# A nanobody interface with YxlF

The target is YxlF, a putative ABC transporter ATP-binding protein from Bacillota. Its binding site is a largely helical surface rich in phenylalanines, with a short strand and several loops that carry both polar and nonpolar side chains.

Target sequence: MKLEIKNLSKKFGKKEVLKNIDYTFDQGVVYALLGRNGAGKTTLFSLISEQIKKDSGNIFLLDENEKKELDFRDVFFMVAEPDLPKFLTGREFIKFFVEANKEIIKDFKSVEEYFSLVDFDMEDADRLIQDYSTGMKNKLQMLMFLILRPKVILMDEPLTSLDVVVQLEMKKIIRDIHKDHIIIFSTHILQLAKDICDDIVLIHDKNLQKVDKKVSEDKDFEDKIIKLLTSKNIENIEINLDDENLGDKDE

Starting nanobody (VHH) sequence: QLQLVETGGGLVKPGGSLRLSCVVSGFDFSDFTLAWVRQAPGKELEWVSTINQKKGSTYYEDSVRGRFTISTDNAKNTLYLQMSSLKPEDTAVYYCARAHPGERRPFFYFGPWGQGTQVTVSS

Predicted complex (target, then binder):
């Protein structure tokens, strides 16, 4: 199964954020979308999840014998700061979520079984969501996509500002499910991208660039990526990926 | 940030009417599917009504069909629920929520969610 993006563009007023994006994401590969804050990571995820309208281009889902336009039901977008119902307990919310989506859920579980998928104690699940930590809210969002089992999972800065234990728990969950989904998480932190993902995709200057995992282990790679991400000149800045002879000049 | 604020709840006698409002900020109001959901005392959350603004279609739970009307005012970024012929079983906290675009019944709820407004139908 593949997610194919063809000629995707988006601007807000006069500001181009994404221009003529062509890229294909494969099932079973955990991708890190790496870029600076403001590079268009959330915009790309918002376009894929149909939270906002594209200006041009198409997004397709390719599945063995079929090609179709991506449907919003195929995508789960895990946001950095979820606006969950603070006045409910996690139990109340998950019960409602399961009931609302019952026609697409294949293997029903008890509420207790669902919360165990993310190591979420039922005593905590019976507390109000307003009292949840960022890590608990992230676990709740992960539980939602574990219940829905969407074809495409997008995670916006999912590990930022989490303690090490919660990060390890989330990494384990991602690794347990990755073969069945197309998984893309965003980060601006190179070390997180290297630690979790199979492939790195750079978002820089309104476009996407593939980075081979083998190249990411080069001693000079991190310095070259940092230089690329901080450069204002985007032309021919793939020197550490394809063309080693081209230097970049700041003015 | 995306925000939803419900107002218009209160105490009303059986057979009476109320109009709930939900003011939406932080996103393009006209492109989204919006819903009303309620929780009666001691009961689970229940879907009430949905409006798909893009398709111009409305949907209602059977127990409220013909009594409740969902609508929007795009100039004010406001979702409404006009409730008529209210019954004691309509007593609940009413929430507005954003649904996924193109949603029908059943549909996905991803938020954002409001804080709710209390409706009490009593003699």
């Amino acid at each position: 199964m593949k997610l194919e993006i063809k000629n995707l563009s988006k601007k807000f007023g006069k500001k181009e954020v994404l221009k003529n994006i062509d890229y294909t994401f494969d099932q079973g590969v955990v991708y890190a979308l790496l870029g600076r804050n403001g590079a268009g990571k959330t915009t790309l995820f918002s376009l894929i999840s149909e939270q906002i309208k594209k200006d041009s281009g198409n997004i397709f889902l390719l599945d063995e014998n079929e090609k179709k336009e991506l449907d919003f039901r195929d995508v789960f977008f895990m946001v950095a700061e979820p606006d969950l119902p603070k006045f409910l307990t996690g139990r109340e919310f998950i019960k409602f979520f399961v009931e609302a989506n019952k026609e697409i859920i294949k293997d029903f579980k008890s509420v207790e079984e669902y919360f165990s998928l993310v190591d979420f104690d039922m005593e905590d699940a019976d507390r109000l969501i307003q009292d949840y930590s960022t890590g608990m809210k992230n676990k709740l969002q992960m539980l939602m996509f574990l219940i829905l089992r969407p074809k495409v999972i997008l995670m916006d800065e999912p590990l930022t500002s989490l303690d090490v234990v919660v990060q390890l728990e989330m990494k384990k969950i991602i690794r347990d499910i990755h073969k069945d989904h197309i998984i893309i998480f965003s980060t601006h932190i190179l070390q997180l991208a290297k630690d979790i993902c199979d492939d790195i995709v750079l978002i820089h200057d309104k476009n996407l660039q593939k980075v081979d995992k083998k190249v990411s282990e080069d001693k000079d790679f991190e310095d070259k990526i940092i230089k690329l991400l901080t450069s204002k000149n985007i032309e021919n800045i793939e020197i550490n990926l394809d063309d080693e002879n081209l230097g970049d000049k700041d003015e | 940030q995306l925000q939803l604020v419900e107002t218009g709840g209160g105490l009303v006698k059986p057979g009476g009417s109320l109009r709930l409002s939900c003011v939406v900020s932080g996103f393009d109001f006209s492109d989204f599917t919006l819903a009303w959901v309620r929780q009666a005392p001691g009961k689970e959350l229940e879907w009430v009504s949905t409006i798909n603004q893009k398709k111009g279609s409305t949907y209602y739970e059977d127990s409220v069909r013909g009594r409740f009307t969902i609508s929007t005012d795009n100039a004010k970024n406001t979702l409404y629920l006009q409730m008529s012929s209210l019954k004691p079983e309509d007593t609940a906290v009413y929430y507005c929520a954003r649904a996924h675009p193109g949603e029908r019944r059943p549909f996905f709820y991803f938020g954002p969610w409001g804080q709710g407004t209390q409706v009490t139908v009593s003699s």

All structures and binding effects described here are computed predictions, and none has been measured. Numbering is sequential along each chain, without an antibody scheme.

At the start, the binder's framework residues Val37, Leu45 and Trp113 gather around target Phe96, while its CDR3 loop lays Phe108, Tyr109 and Phe110 on neighboring, mostly nonpolar surface. Each step mutates the baseline, meaning the best design so far, and is compared with it. Mutations are always in the binder.

## CDR1 and the CDR3 loop

What happens with Pro101→Met and Tyr109→Leu, when the proline only grazes target Phe72 and the tyrosine rests on target Phe96 and Ala100?

The pair is predicted to be damaging, and the starting design remains the baseline. The variant cannot be placed reliably on the target, so no contacts are available to explain the loss or assign it to either mutation.

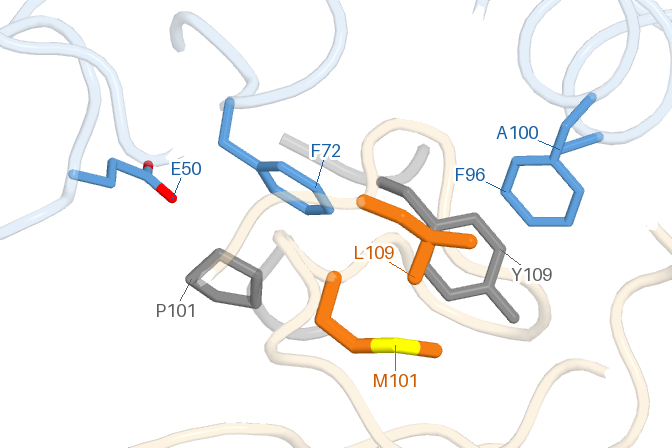
Pro101→Met and Tyr109→Leu, with old side chains in gray, new ones in orange, and target Glu50, Phe72, Phe96 and Ala100 in blue. Only one of the repeated predictions is pictured each time, with dashes for its possible hydrogen bonds; a bond that most other predictions lack is treated as absent in the text.

Binder Asp31 in CDR1 forms a salt bridge with target Lys53, and binder Tyr109 lies against target Phe96 and Ala100. How do Asp31→Tyr and Tyr109→Phe fare together?

They are predicted to be strongly advantageous, and both enter the baseline. Tyr31 lies along target Lys53 and hydrogen-bonds to the backbone of target Glu50, while Phe109 keeps the Phe96 contact. The binder shifts, gaining a backbone hydrogen bond between its Phe107 and target Asn101 but losing the bond between its Gln39 and target Glu92. The new seating may suit the aromatic side chains better, though neither mutation can be credited alone.

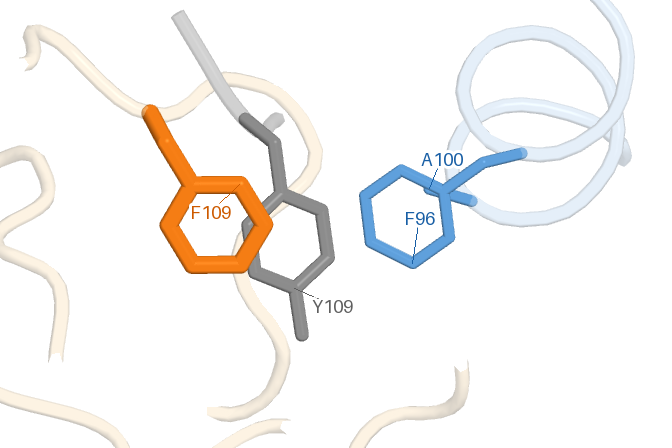
Tyr109→Phe beside target Phe96 and Ala100.

What follows from Tyr31→Arg with Phe107→Asp? The tyrosine engages target Glu50 and Lys53, and the phenylalanine touches target Phe72, Arg73 and Asn101.

This step is predicted to be severely damaging and yields no dependable binding arrangement. Exchanging two contacting rings for charged groups plausibly removes useful packing, but their separate effects cannot be read here.

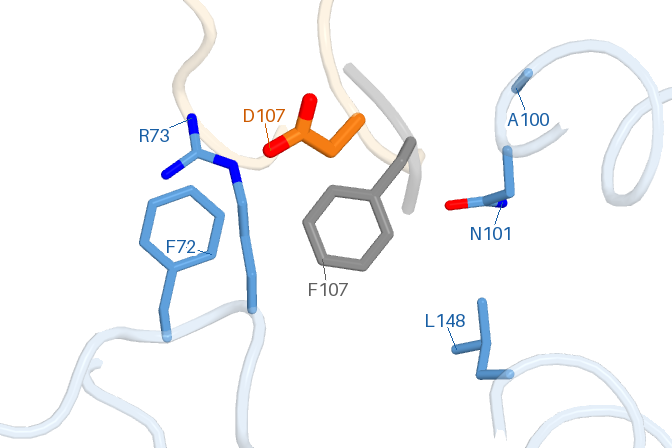
Phe107→Asp, overlaid on the earlier design's pose, near target Phe72, Arg73 and Asn101.

Binder Gly102 just brushes target Arg73, as binder Gly111 does target Asp83. What do Gly102→Glu and Gly111→Arg do?

The prediction is that they are damaging. In a shifted pose, Glu102 sits near the similarly charged target Asp71, Arg111 meets target Val79, and binder Tyr95 leaves target Phe87. Charge repulsion and the loss of glycine's backbone freedom could both contribute.

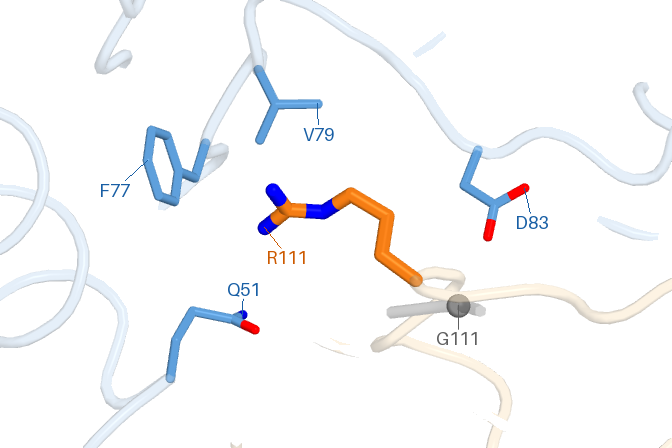
Gly111→Arg among target Gln51, Phe77, Val79 and Asp83.

How does Tyr31→Arg fare alone, replacing the side chain that lies on target Lys53 and bonds to the backbone of target Glu50?

It is predicted to be severely damaging. Arg31 makes a salt bridge with Glu50, but binder Phe107 loses its hydrogen bond to target Asn101 and binder Phe108 leaves target Phe76. A new charge pair apparently cannot replace the tyrosine's packing against lysine. This mutation could also suffice to explain the earlier loss alongside Phe107→Asp.

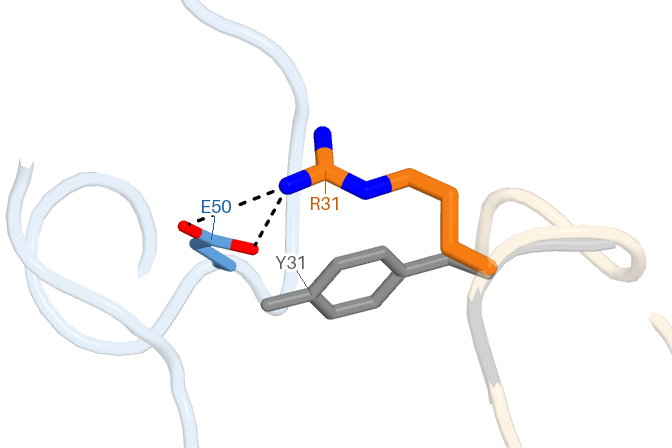
Tyr31→Arg near target Glu50, with the old binder overlaid on the new pose.

## CDR3 around target Phe72, Phe76 and Asp83

Binder His100 rests on target Phe72, which binder Pro101 only skims. What is the effect of His100→Arg with Pro101→Ala?

Together they are predicted to be damaging. Arg100 lies against target Arg73 and hydrogen-bonds to its backbone, Ala101 scarcely reaches that residue, and binder Phe107 loses contact with it. Bringing two arginines together may cost more than the hydrogen bond returns, and removing proline may loosen the loop.

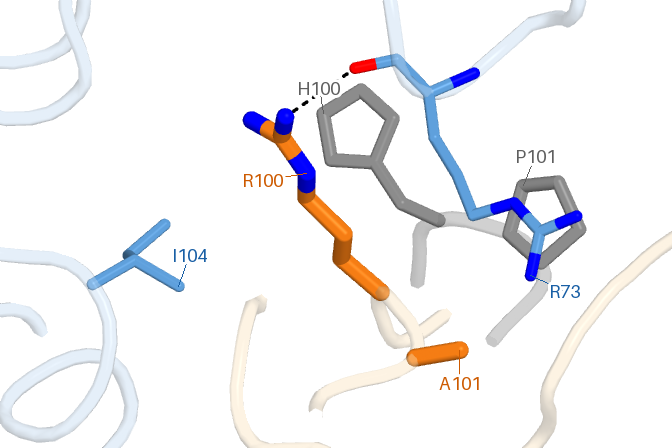
His100→Arg and Pro101→Ala near target Arg73 and Ile104, with the old binder overlaid on the new pose.

What does Phe108→Trp do at a position that now contacts target Phe76?

The larger ring is predicted to be tolerated, with essentially no change, so the baseline keeps phenylalanine. Trp108 retains Phe76 and also reaches target Phe97 and Met144. There seems to be room here, although filling it brings no evident gain.

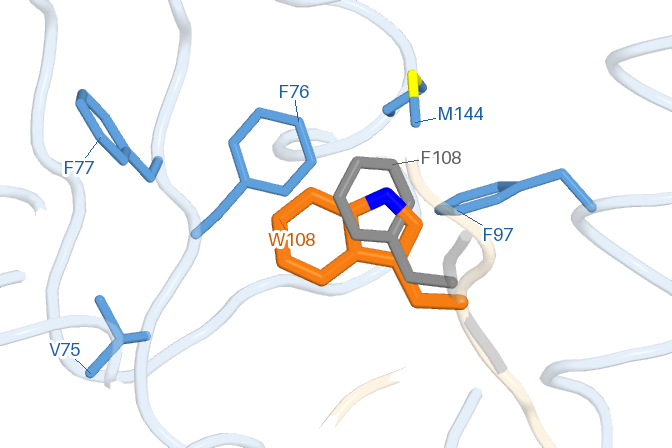
Phe108→Trp among target Phe76, Phe97 and Met144.

How do His100→Thr and Gly111→Phe fare, given the histidine's contact with target Phe72 and the glycine's faint one with target Asp83?

The combination is predicted to be severely damaging. Thr100 still touches Phe72, and Phe111 covers target Pro82, Asp83 and Leu84. However, the binder moves, and its Tyr95, Phe107 and Phe108 each lose an interaction. Bulk at position 111 may push the loop out of place, though the threonine could share responsibility.

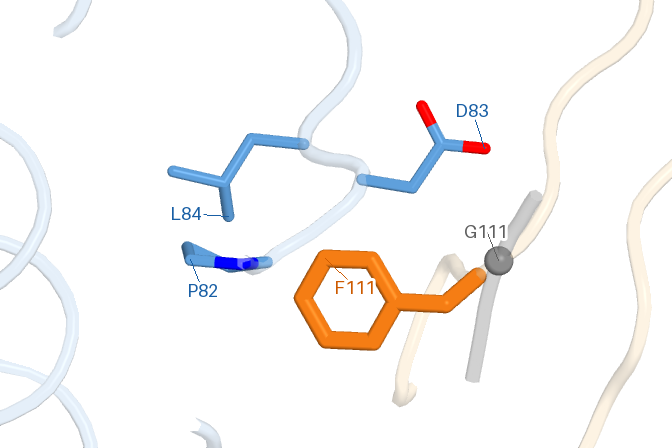
Gly111→Phe beside target Pro82, Asp83 and Leu84.

And what of Gly111→Arg by itself, at that same light contact with target Asp83?

A severely damaging effect is predicted, larger than when Gly102→Glu accompanies it. Arg111 again reaches target Val79, while binder Phe107 loses its bond to target Asn101 and binder Trp113 leaves target Leu84. Every variant with a large residue here does worse, suggesting that the loop depends on glycine's small size or flexibility.

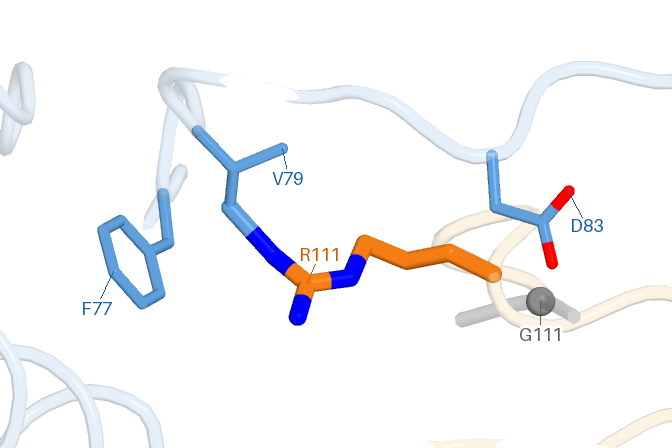
Gly111→Arg with target Phe77, Val79 and Asp83.

Binder Gly102 hardly contacts target Arg73. What comes of Gly102→Gln?

It is predicted to be tolerated but neutral, and glycine stays. Gln102 hydrogen-bonds to target Glu50 and leans on target Phe72. The position appears to accept an uncharged side chain, with the new contacts perhaps offset by the cost of holding it still.

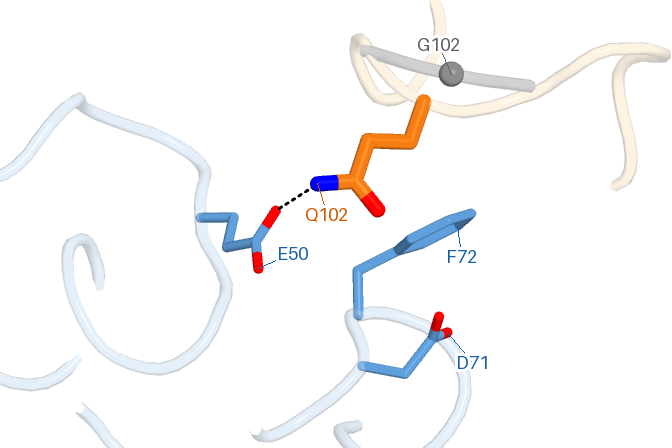
Gly102→Gln near target Glu50, Asp71 and Phe72.

What happens when Phe107→Tyr adds a hydroxyl to the ring that meets target Phe72, Arg73 and Asn101?

The mutation is predicted to be tolerated, making no real difference, and is not carried forward. Tyr107 preserves those contacts and the backbone hydrogen bond to Asn101, and adds target Ile104. The ring common to both residues probably does most of the work.

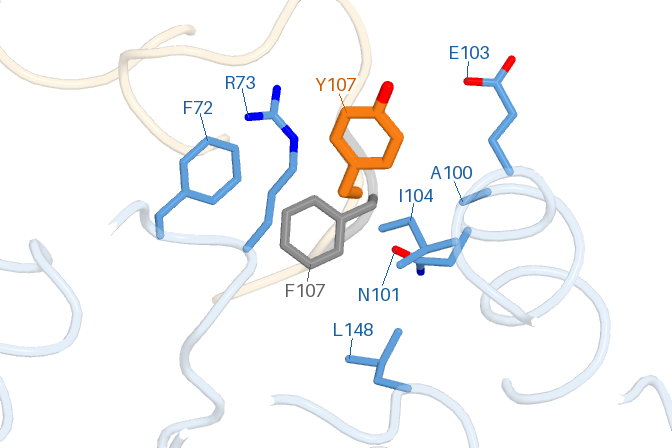
Phe107→Tyr among target Phe72, Arg73, Asn101 and Ile104.

How does His100→Arg behave as a single mutation, replacing the ring that sits on target Phe72?

On its own it is predicted to be damaging. Arg100 hydrogen-bonds to the backbones of target Phe72 and Val75 and lies against Phe72 and Arg73, placing its charge close to that of the target arginine. Repulsion may outweigh the added bonds, which would also fit the result with Pro101→Ala.

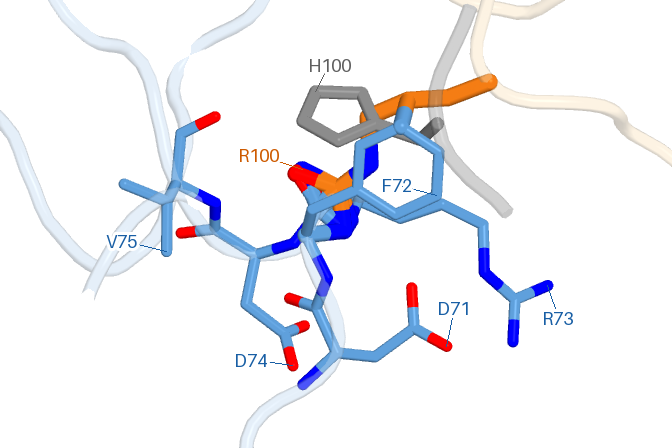
His100→Arg near target Phe72, Arg73 and Val75, with the old binder overlaid on the new pose.

Binder Pro112 makes only glancing contact with target Asp83. What does Pro112→Leu bring?

The prediction marks it as damaging. Leu112 settles against Asp83, and binder Val37 and Trp113 gain contact with target Phe96, but binder Phe108 leaves target Phe76 and Trp113 leaves target Leu84. Proline's rigidity may help position the end of CDR3.

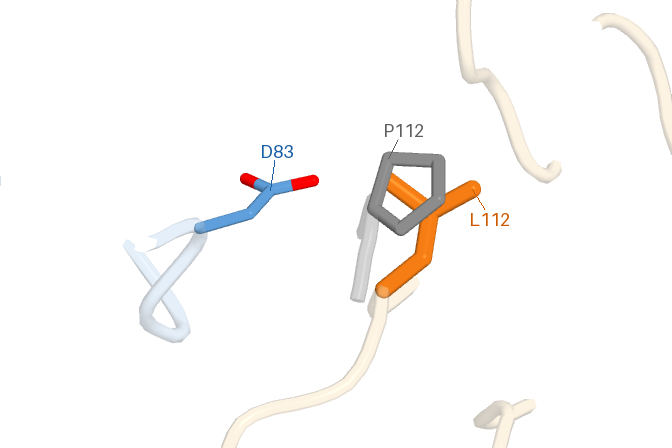
Pro112→Leu beside target Asp83.

## The polar rim and the target strand

What results from Phe32→Asn with Gly102→Arg, where the phenylalanine lies on target Gln51 and the glycine grazes target Arg73?

These mutations are predicted to be damaging. Arg102 forms a salt bridge with target Glu103, whereas Asn32 has no lasting target contact. Lost CDR1 packing is a plausible cause, but neither mutation is tested alone.

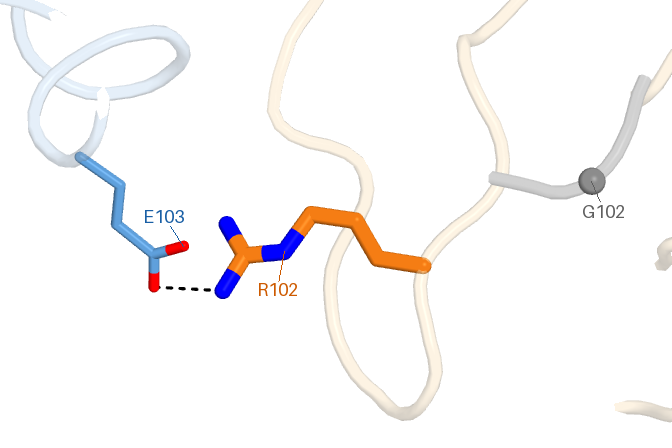
Gly102→Arg near target Glu103, with the old binder overlaid on the new pose.

Binder Phe109 sits against target Phe96. How does Phe109→Asn compare?

Asparagine is predicted to be damaging here. It hydrogen-bonds to the backbone of target Val75 and touches target Phe76, while binder Phe107 loses its bond to target Asn101. A small amide probably cannot cover this hydrophobic surface as a ring does.

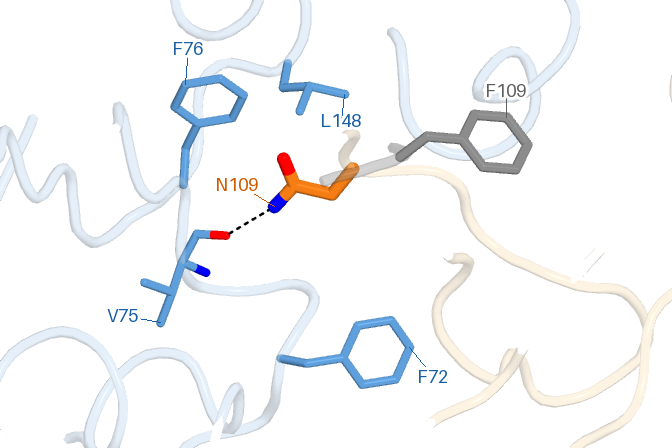
Phe109→Asn near target Phe72, Val75, Phe76 and Leu148, with the old binder overlaid on the new pose.

Binder Phe110 touches target Phe76, Met144 and Leu148 in the starting design but has no consistent partner in the baseline. What does Phe110→Gln do?

It is predicted to be advantageous and joins the baseline. Gln110 lies against target Phe76 and Phe77 and hydrogen-bonds to the Phe77 backbone. As the pose shifts, binder Gln39 regains its bond to target Glu92, and binder Tyr95 trades target Phe87 for Pro85. The gain may come from replacing an underused ring with an amide that can pair with the strand's backbone.

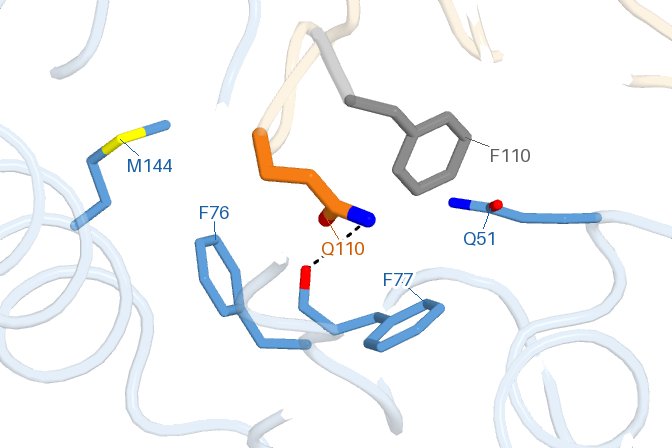
Phe110→Gln near target Gln51, Phe76, Phe77 and Met144, with the old binder overlaid on the new pose.

In this baseline, binder His100 contacts target Phe72 and binder Gly102 has no stable partner. What follows from His100→Arg with Gly102→Lys?

The step is predicted to be severely damaging, and the baseline stands. No reliable pose emerges, so contacts cannot explain it. Extra positive charge near target Arg73 is one possibility, in keeping with the other Arg100 variants.

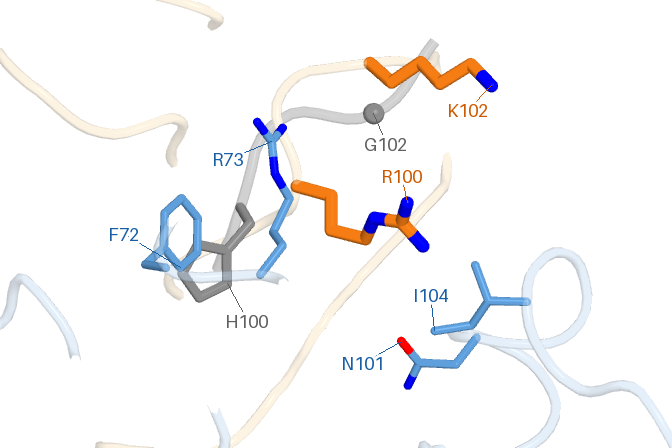
His100→Arg and Gly102→Lys with target Phe72, Arg73, Asn101 and Ile104.

## The whole interface

The best design carries Asp31→Tyr, Tyr109→Phe and Phe110→Gln. Together they are predicted to be strongly advantageous over the start, and the interface is modelled with confidence.

Final sequence: QLQLVETGGGLVKPGGSLRLSCVVSGFDFSYFTLAWVRQAPGKELEWVSTINQKKGSTYYEDSVRGRFTISTDNAKNTLYLQMSSLKPEDTAVYYCARAHPGERRPFFFQGPWGQGTQVTVSS

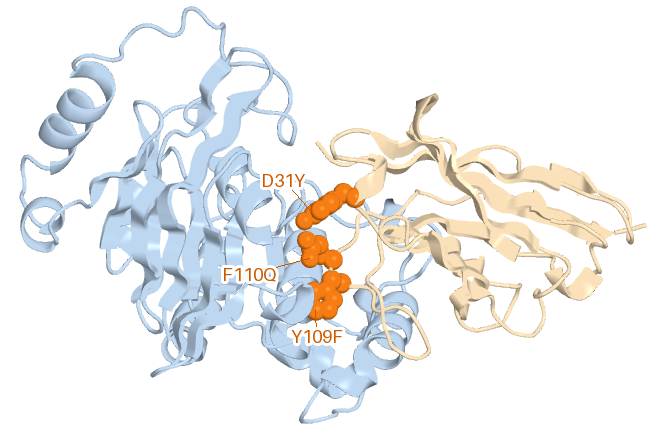
The final complex, with the target in pale blue, the binder in pale orange, and side chains that differ from the start as orange spheres.

The predictions favor a binder that covers YxlF's hydrophobic surface with aromatic CDR3 residues. In the final pose, binder Phe107 meets target Phe72 and Ile104, binder Phe108 meets target Phe96 and Ala100, and binder Phe109 now sits among target Phe72, Phe76, Ile104 and Leu148. Tyrosine at 107 and tryptophan at 108 are tolerated in the preceding baseline without benefit. The framework's Leu45, Tyr95 and Trp113 extend this cover over target Pro85, Leu88 and Phe96, flanked by polar links from binder Gln39 and Glu44 to target Glu92 and Lys95, although no step tests these positions.

Elsewhere in the binder, the predictions favor glutamine at 110 to bond with the target strand, rings at 31 and 32 against target Lys53 and Gln51, and the retention of His100, Gly111 and Pro112. They disfavor arginine at 31, 100 or 111, leucine at 112 and a small polar residue at 109. On this target, an added salt bridge or hydrogen bond often fails to improve predicted binding when existing packing is disturbed or like charges are brought together.